Student: How does the starting nanobody sit on its target, the flagellar protein FliT from Pantoea?

Target: MKFNELLGWYEQLLSQSNTMIVQAKNGQWEALIESEMIYLQSVEVISSEQANNGYRSSSRKEIRSLLNKVLANEDELKNLLSSRMDEIRSQPYVAMQ

Starting design: QVQLQESGGGLVQPGGSLRLSCAASGTTVRNSILGWYRQAPGKERELVASIQGDDFTNYAESVEGRFTISRDNVKNTLYLQMNSLKPEDTAMYYCRDLVSKSWGQGTQVTVSS

Co-folded model of the target and the binder:
């Protein structure tokens, strides 16, 4: 796999993680589940391609920057999900059921 | 087992258009990552375009703006619309399910004056 293809995959990951953040903020939980499945598929493909290719140092700066943004989105998504879980647990009829 | 069958290749003049089709079975195009690859004589197979879900497409720089990947979830079929074809687009085109790593048999596209 060529370096420009790998950059495209990481740009797609960033776009997918941005979509999940928007869905979580808008309370679109069913859509978020579907987006997480799509996201995890992309992660699996990228992991497989990186294991097979071994990219060089001059190209890793751009990938590292995209990865850092993706990881920041994952952290934000975890916080949004944690807040949603706390909200559900505080609802009287949901907590009793 | 995933099975992919390409069609729609042929001979076309520069500036012409073709639409490739890939009929899939054993997988659902809606739920997978699908792509078109091509292999020109003496070159390695390269990704041309990929699609995942409704919103996530990726294109090789050499085809961006000229090719469009799409799918029909009812027919379980992947498409590649190729416009403004150039001689350098001459290659065997392959459909791939990137999740299962399955390949089709290929369809030849030849762009020649």
């Amino acid at each position: 796999m060529k370096f420009n293809e790998l950059l495209g995959w990481y740009e797609q990951l960033l776009s997918q993680s941005n979509t999940m953040i928007v869905q979580a903020k808008n309370g679109q939980w069913e859509a978020l589940i579907e987006s997480e499945m799509i996201y995890l598929q992309s992660v699996e493909v990228i992991s497989s391609e990186q294991a097979n290719n071994g990219y060089r140092s001059s190209s890793r700066k751009e990938i590292r920057s995209l990865l850092n943004k993706v990881l920041a989105n994952e952290d934000e998504l975890k916080n949004l999900l944690s807040s949603r879980m706390d909200e559900i647990r505080s609802q009287p009829y949901v907590a009793m059921q | 087992q995933v099975q992919l069958q390409e069609s729609g290749g042929g001979l076309v003049q520069p500036g012409g258009s073709l639409r490739l089709s890939c009929a899939a079975s054993g997988t659902t195009v809606r739920n997978s990552i699908l792509g078109w690859y091509r292999q020109a004589p003496g070159k390695e197979r390269e990704l041309v375009a990929s699609i995942q879900g409704d919103d996530f497409t990726n294109y090789a720089e050499s085809v961006e703006g000229r090719f469009t990947i799409s799918r029909d979830n009812v027919k379980n079929t992947l498409y590649l619309q190729m416009n403004s074809l150039k001689p350098e687009d001459t290659a065997m085109y392959y459909c791939r399910d990137l999740v299962s790593k399955s390949w089709g048999q290929g369809t030849q596209v030849t762009v020649s004056s």

Tutor: Every structure and outcome here is a model's prediction, not a laboratory measurement. Numbering is sequential along each chain, rather than by an antibody scheme.

The nanobody lies against a helical surface. Its Ile33 in CDR1 and Leu98 in CDR3 pack on the target's Trp9 and Val45, while its Gln52 in CDR2 hydrogen-bonds into a glutamine-rich patch nearby.

Student: Do the CDR2 mutations Phe56→Tyr and Asn58→Leu improve binding?

Tutor: Yes, the prediction improves, and this becomes the parent for the next step. Tyr56 keeps phenylalanine's packing on the target's Gln12, Ser15 and Gln16, adding Ile38 and a hydrogen bond to Thr19. Leu58 extends from the target's Gly8 to Trp9, a natural partner for a hydrophobic side chain. Either mutation could be responsible.

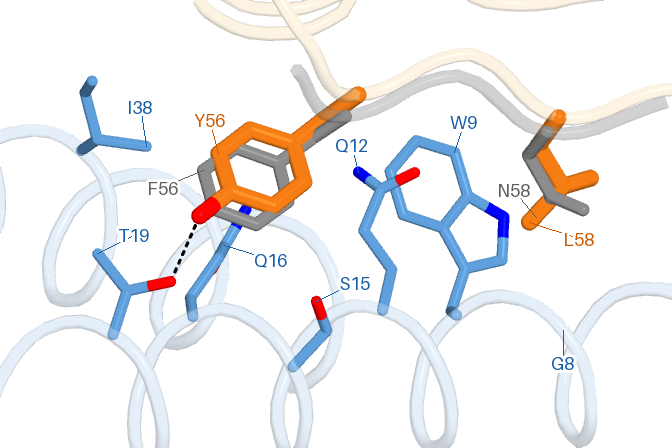
Phe56→Tyr and Asn58→Leu near the target's Gly8, Trp9, Gln12 and Thr19, with old side chains gray, new ones orange and target residues blue. In every panel, a dashed line is a polar contact in that particular model; the text goes by what most predictions agree on, which may be fewer bonds.

Student: Is Leu58→Phe with Arg96→Tyr stronger or weaker than the parent?

Tutor: Predicted to be much weaker, with no reliable placement on the target. Tyrosine cannot replace CDR3's salt bridge from Arg96 to the target's Glu49, and phenylalanine may be too bulky where leucine fits.

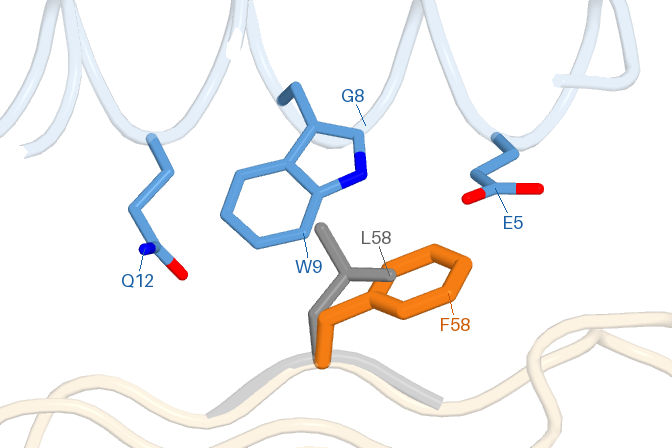
Leu58→Phe, laid onto the parent's pose, near the target's Gly8 and Trp9.

Student: Could I order Gln52→Val without worrying about losing binding?

Tutor: No, predicted binding drops and the pose becomes uncertain. Gln52 hydrogen-bonds to the target's Gln12, Gln16, Gln41, Ser42 and the backbone of Ile38. Valine's side chain makes no hydrogen bonds, which probably explains the loss.

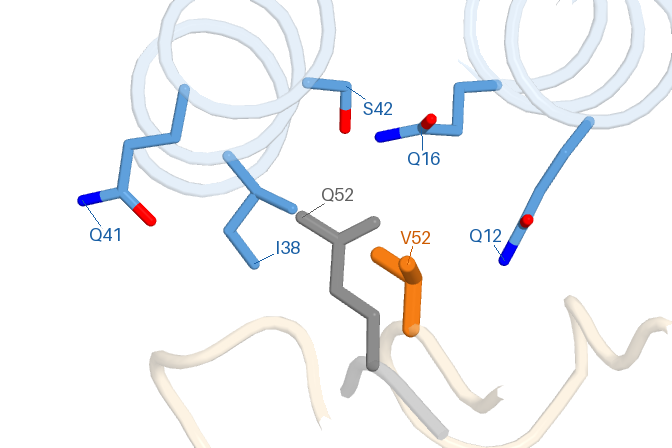
Gln52→Val among the target's Gln12, Gln16, Gln41 and Ser42.

Student: After Ile33→Val and Gln52→His, how well does it bind?

Tutor: Less well, by prediction, and without a trustworthy pose. Valine offers less surface than isoleucine to the target's Trp9, Gln41 and Val45. Histidine is polar, but its rigid ring may miss glutamine's partners.

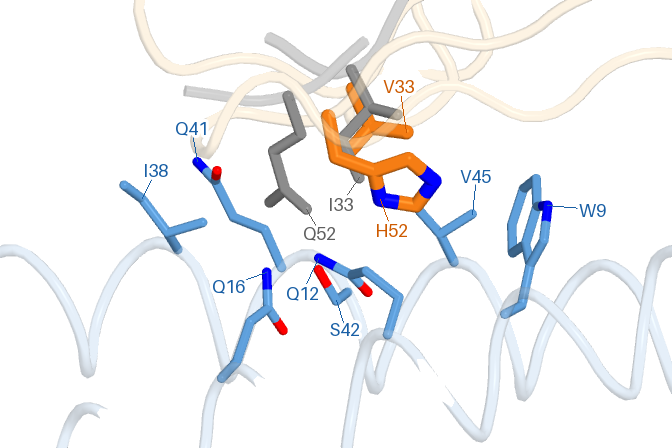
Ile33→Val and Gln52→His near the target's Trp9, Gln16, Gln41 and Val45.

Student: Are Ser50→Asp and Thr57→Gly, in CDR2, an improvement?

Tutor: No, a large predicted regression, with no dependable pose. Ser50 rests on the target's Trp9, where burying a charge could be costly. Thr57 only grazes the target's Gln12, but glycine might loosen the loop.

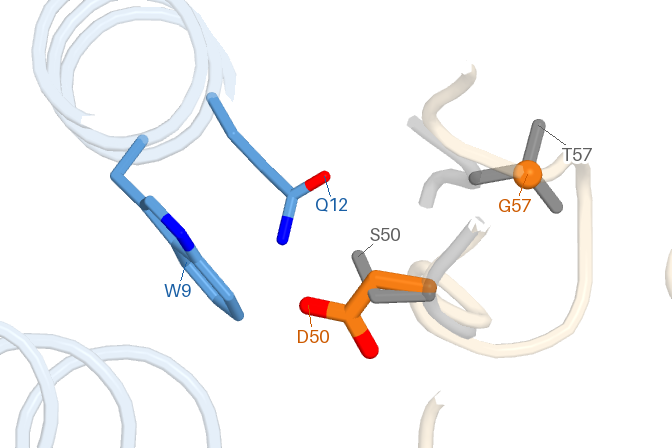
Ser50→Asp and Thr57→Gly, laid onto the parent's pose, beside the target's Trp9 and Gln12.

Student: Is Leu58→Ile alone stronger or weaker?

Tutor: Far weaker in the model, which cannot place it with confidence. Isoleucine has leucine's size and hydrophobicity but branches nearer the backbone, so shape seems to matter against the target's Gly8 and Trp9.

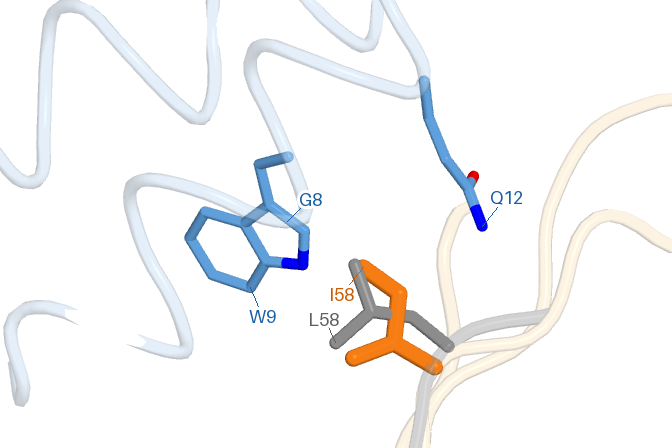
Leu58→Ile beside the target's Gly8, Trp9 and Gln12.

Student: Could I safely order Ser50→Gly with Lys101→Asn?

Tutor: No, expected binding falls sharply and the pose is unresolved. Glycine removes the side chain touching the target's Trp9. In CDR3, asparagine may be too short to keep lysine's hydrogen bond to the target's Ser48.

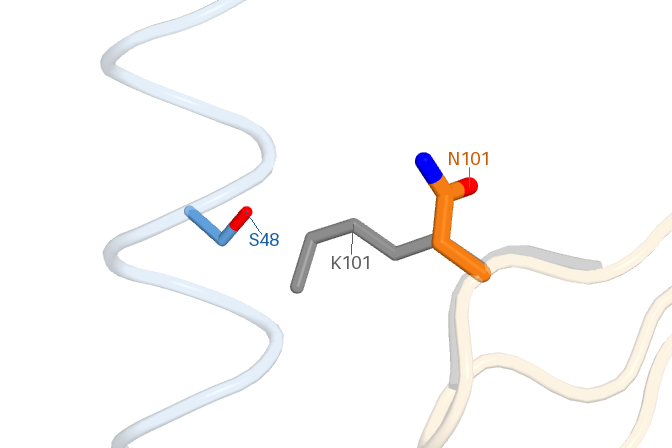
Lys101→Asn, laid onto the parent's pose, near the target's Ser48.

Student: How well does it bind after Ser50→Val and Leu58→His?

Tutor: Much less well, the model suggests, leaving the pose in doubt. Both original residues touch the target's Trp9. Valine may crowd that ring, and histidine is a polar, flat substitute for leucine.

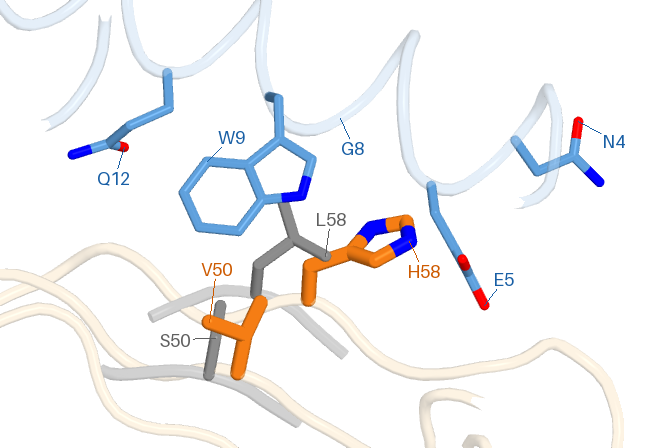
Ser50→Val and Leu58→His around the target's Gly8 and Trp9.

Student: Does Leu58→Asp improve binding?

Tutor: No, the prediction is far worse, with no convincing pose. Aspartate brings charge to a hydrophobic contact with the target's Gly8 and Trp9, and may also be repelled by the target's nearby Glu5.

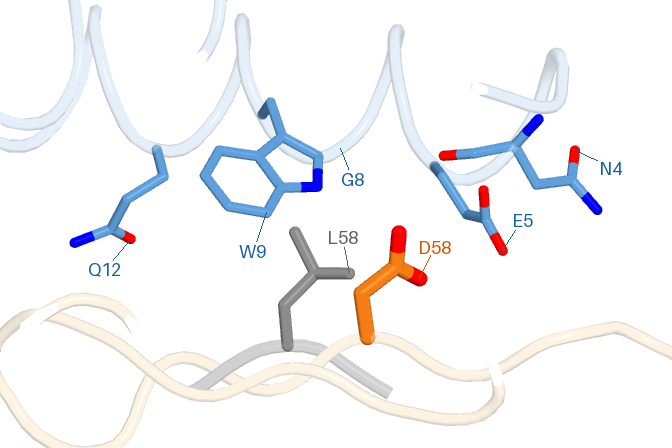
Leu58→Asp near the target's Glu5, Gly8 and Trp9.

Student: Is Ser50→Val with Gln52→Tyr stronger or weaker?

Tutor: Computed to be much weaker, and no clear pose emerges. Tyrosine may be too large for glutamine's polar niche, while valine replaces serine against the target's Trp9. Their effects cannot be separated.

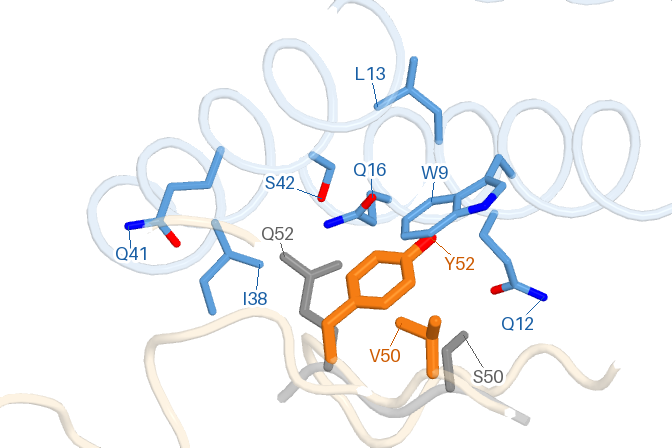
Ser50→Val and Gln52→Tyr near the target's Trp9, Gln12, Gln16 and Ile38.

Student: Can I order Ile33→Phe without losing binding?

Tutor: Yes, predicted binding improves greatly, and this becomes the parent. Phe33 keeps the target's Trp9 and Val45 and trades packing on Gln41 for Ser42. The binder's Ser50 gains a hydrogen bond to the target's Trp9, and its Leu58 reaches the target's Glu5. The larger ring probably fills this hydrophobic patch better and settles its neighbours.

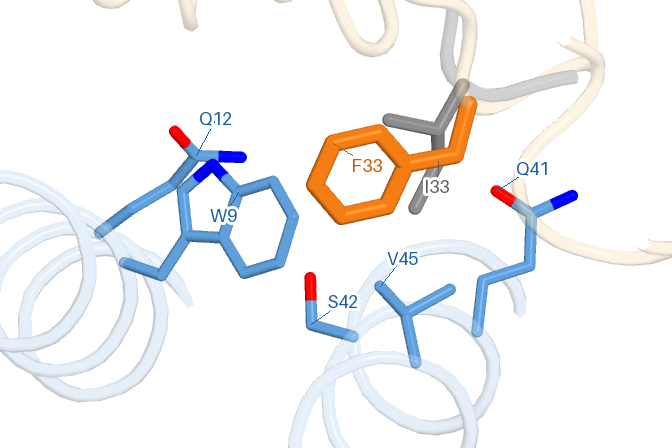
Ile33→Phe among the target's Trp9, Gln41, Ser42 and Val45.

Student: After Tyr56→His, how well does it bind?

Tutor: About as well, by prediction, so the parent stays. Histidine keeps packing on the target's Gln12 but loses Gln16, which the binder's Asp54 picks up. The binder's Gln52 loses the target's Ile38 and Gln41 but packs on Gln12. These changes may roughly cancel.

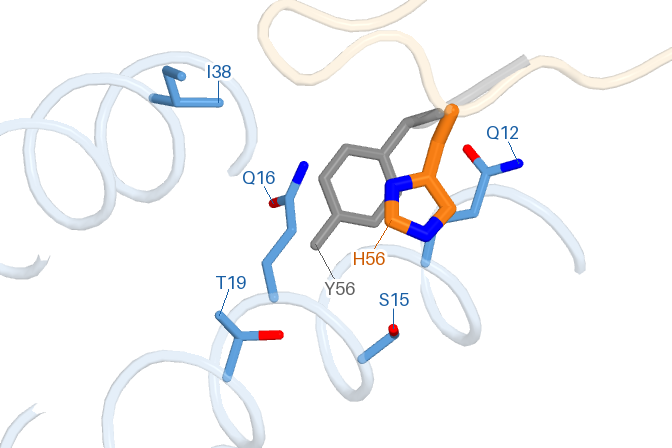
Tyr56→His near the target's Gln12, Ser15 and Gln16.

Student: Is Asn31→Lys, in CDR1, an improvement?

Tutor: Predicted binding is neither better nor worse, and the mutation is not kept. This position hydrogen-bonds to the target's Gln41 through the backbone, which lysine preserves. A salt bridge appears between the binder's Arg30 and the target's Glu34, without evident benefit.

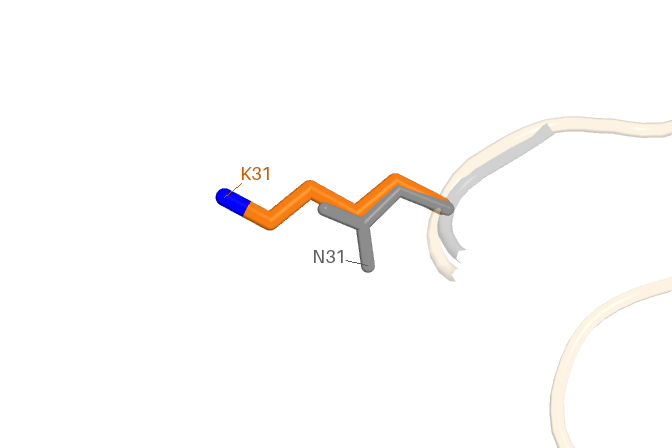
Asn31→Lys, with no target residue close enough to be drawn.

Student: Is Gln52→Asn with Leu98→Phe stronger or weaker?

Tutor: Stronger in the prediction, and both mutations carry forward. The shorter Asn52 hydrogen-bonds to the target's Gln12 and Gln16, giving up Ile38, Gln41 and Ser42. Phe98 keeps the target's Trp9 and Val45 and reaches Glu49. The binder's Asn31, Phe33 and Asp54 also gain contacts. Keeping an amide while enlarging a hydrophobic residue plausibly suits both patches, but neither mutation can take sole credit.

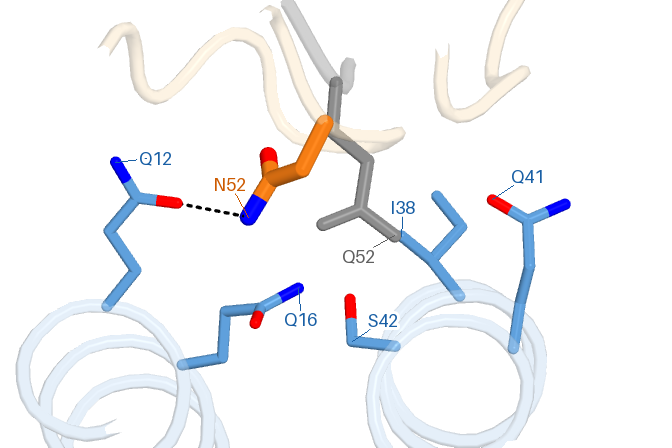
Gln52→Asn near the target's Gln12, Gln16, Ile38, Gln41 and Ser42.

Student: Could I order Ser50→Asp with Tyr56→Asn without worry?

Tutor: No, modelled binding drops steeply. Asp50 hydrogen-bonds to the target's Trp9 and Gln12, and Asn56 to Gln12 and Ser15, but both lose their packing. The binder's Asn52, Asp54 and Thr57 lose hydrogen bonds too. The new bonds apparently cannot pay for that, or for a charge beside tryptophan.

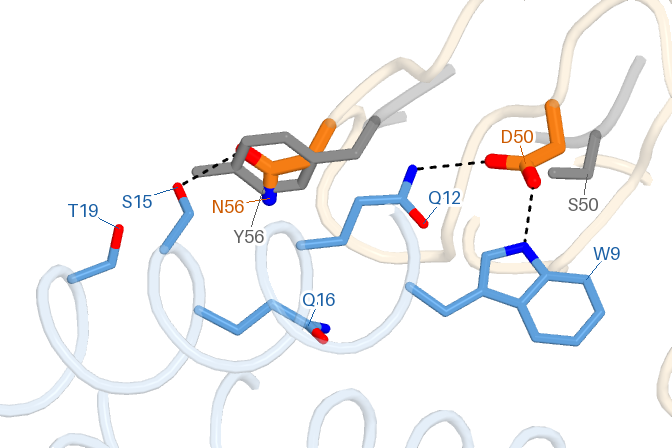
Ser50→Asp and Tyr56→Asn near the target's Trp9, Gln12 and Ser15.

Student: How well does it bind after Asp54→Glu and Tyr56→Ala?

Tutor: About as well as before in the model, so the parent stands. Glu54 still packs on the target's Gln16 and Ile38 but loses the hydrogen bond to Gln16. Ala56 touches only the target's Gln12, and the binder's Asn52 loses its hydrogen bonds. The contacts do not explain why this costs so little, but the ring at 56 seems dispensable here.

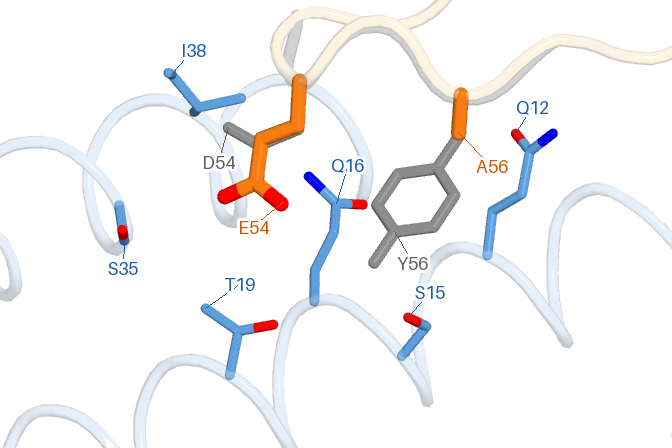
Asp54→Glu and Tyr56→Ala near the target's Gln12, Gln16 and Ile38.

Student: Do Gly53→Arg and Phe98→Leu improve binding?

Tutor: No, a predicted regression. Arg53 packs on the target's Ile38, which glycine only brushes, and Leu98 touches the same residues as phenylalanine. Despite new framework contacts, the binder's Asn31, Phe33 and Asn52 lose their links to the target's Ile38, Gln41 and Gln12, respectively. Arginine may disturb CDR2, or leucine may fill its space less fully.

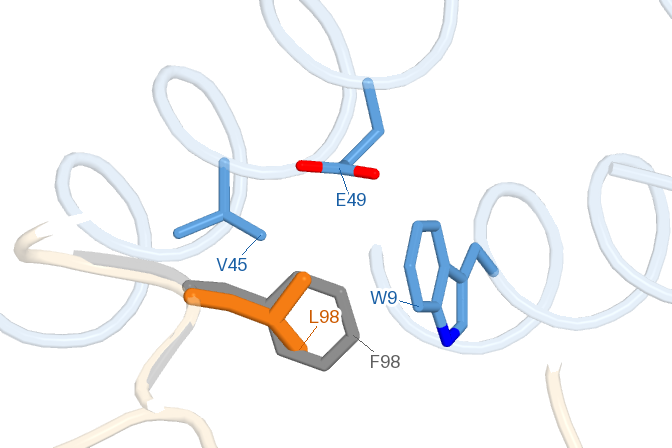
Phe98→Leu beside the target's Trp9, Val45 and Glu49.

Student: Is Phe33→Asn with Val99→Ile stronger or weaker?

Tutor: Predicted to be far weaker. Asn33 touches the target's Gln41 and Val45 but loses Trp9 and Ser42, and the binder's Ser50 stops packing on that tryptophan. In CDR3, Ile99 extends from the target's Gln41 to Glu44 and Val45. Losing the ring is the likelier cause, given its benefit when introduced alone.

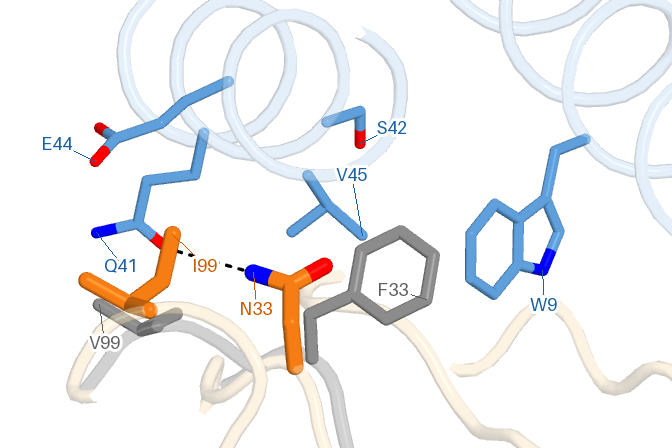
Phe33→Asn and Val99→Ile near the target's Trp9, Gln41, Glu44 and Val45.

Student: Which design comes out best?

Tutor: The one carrying Ile33→Phe, Gln52→Asn, Phe56→Tyr, Asn58→Leu and Leu98→Phe. It has a confident modelled interface and is predicted to bind far better than the start.

Final design: QVQLQESGGGLVQPGGSLRLSCAASGTTVRNSFLGWYRQAPGKERELVASINGDDYTLYAESVEGRFTISRDNVKNTLYLQMNSLKPEDTAMYYCRDFVSKSWGQGTQVTVSS

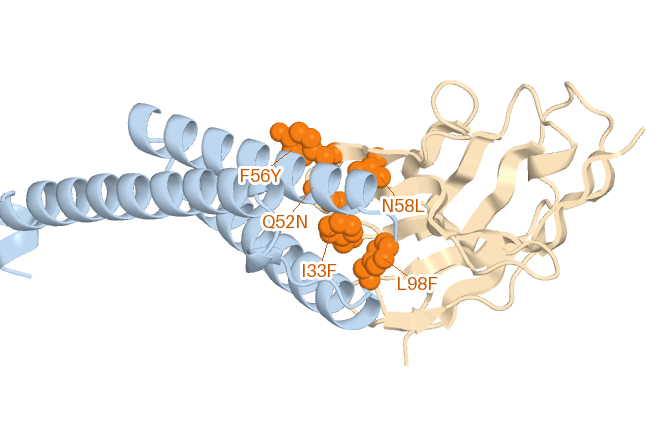
The final complex, with the target pale blue, the binder pale orange and side chains that differ from the start as orange spheres.

Student: So what does this target want from a binder?

Tutor: The predictions favor hydrophobic packing around the target's Trp9 and Val45. Phenylalanine at binder position 33 has the clearest support, with leucine at 58 and, less certainly, phenylalanine at 98. Small, uncharged Ser50 fits beside the tryptophan; every replacement fares badly, though always alongside another mutation.

The target's glutamine patch appears to suit an amide at binder position 52. The binder's Arg96 and Lys101 reach the target's Glu49 and Ser48 and seem worth keeping, although neither is changed alone. Binder positions 31, 54 and 56 tolerate some variation.

The predictions argue against aspartate near the target's Trp9, isoleucine at binder position 58, valine or rings at 52, and trading snug packing around the tryptophan for hydrogen bonds.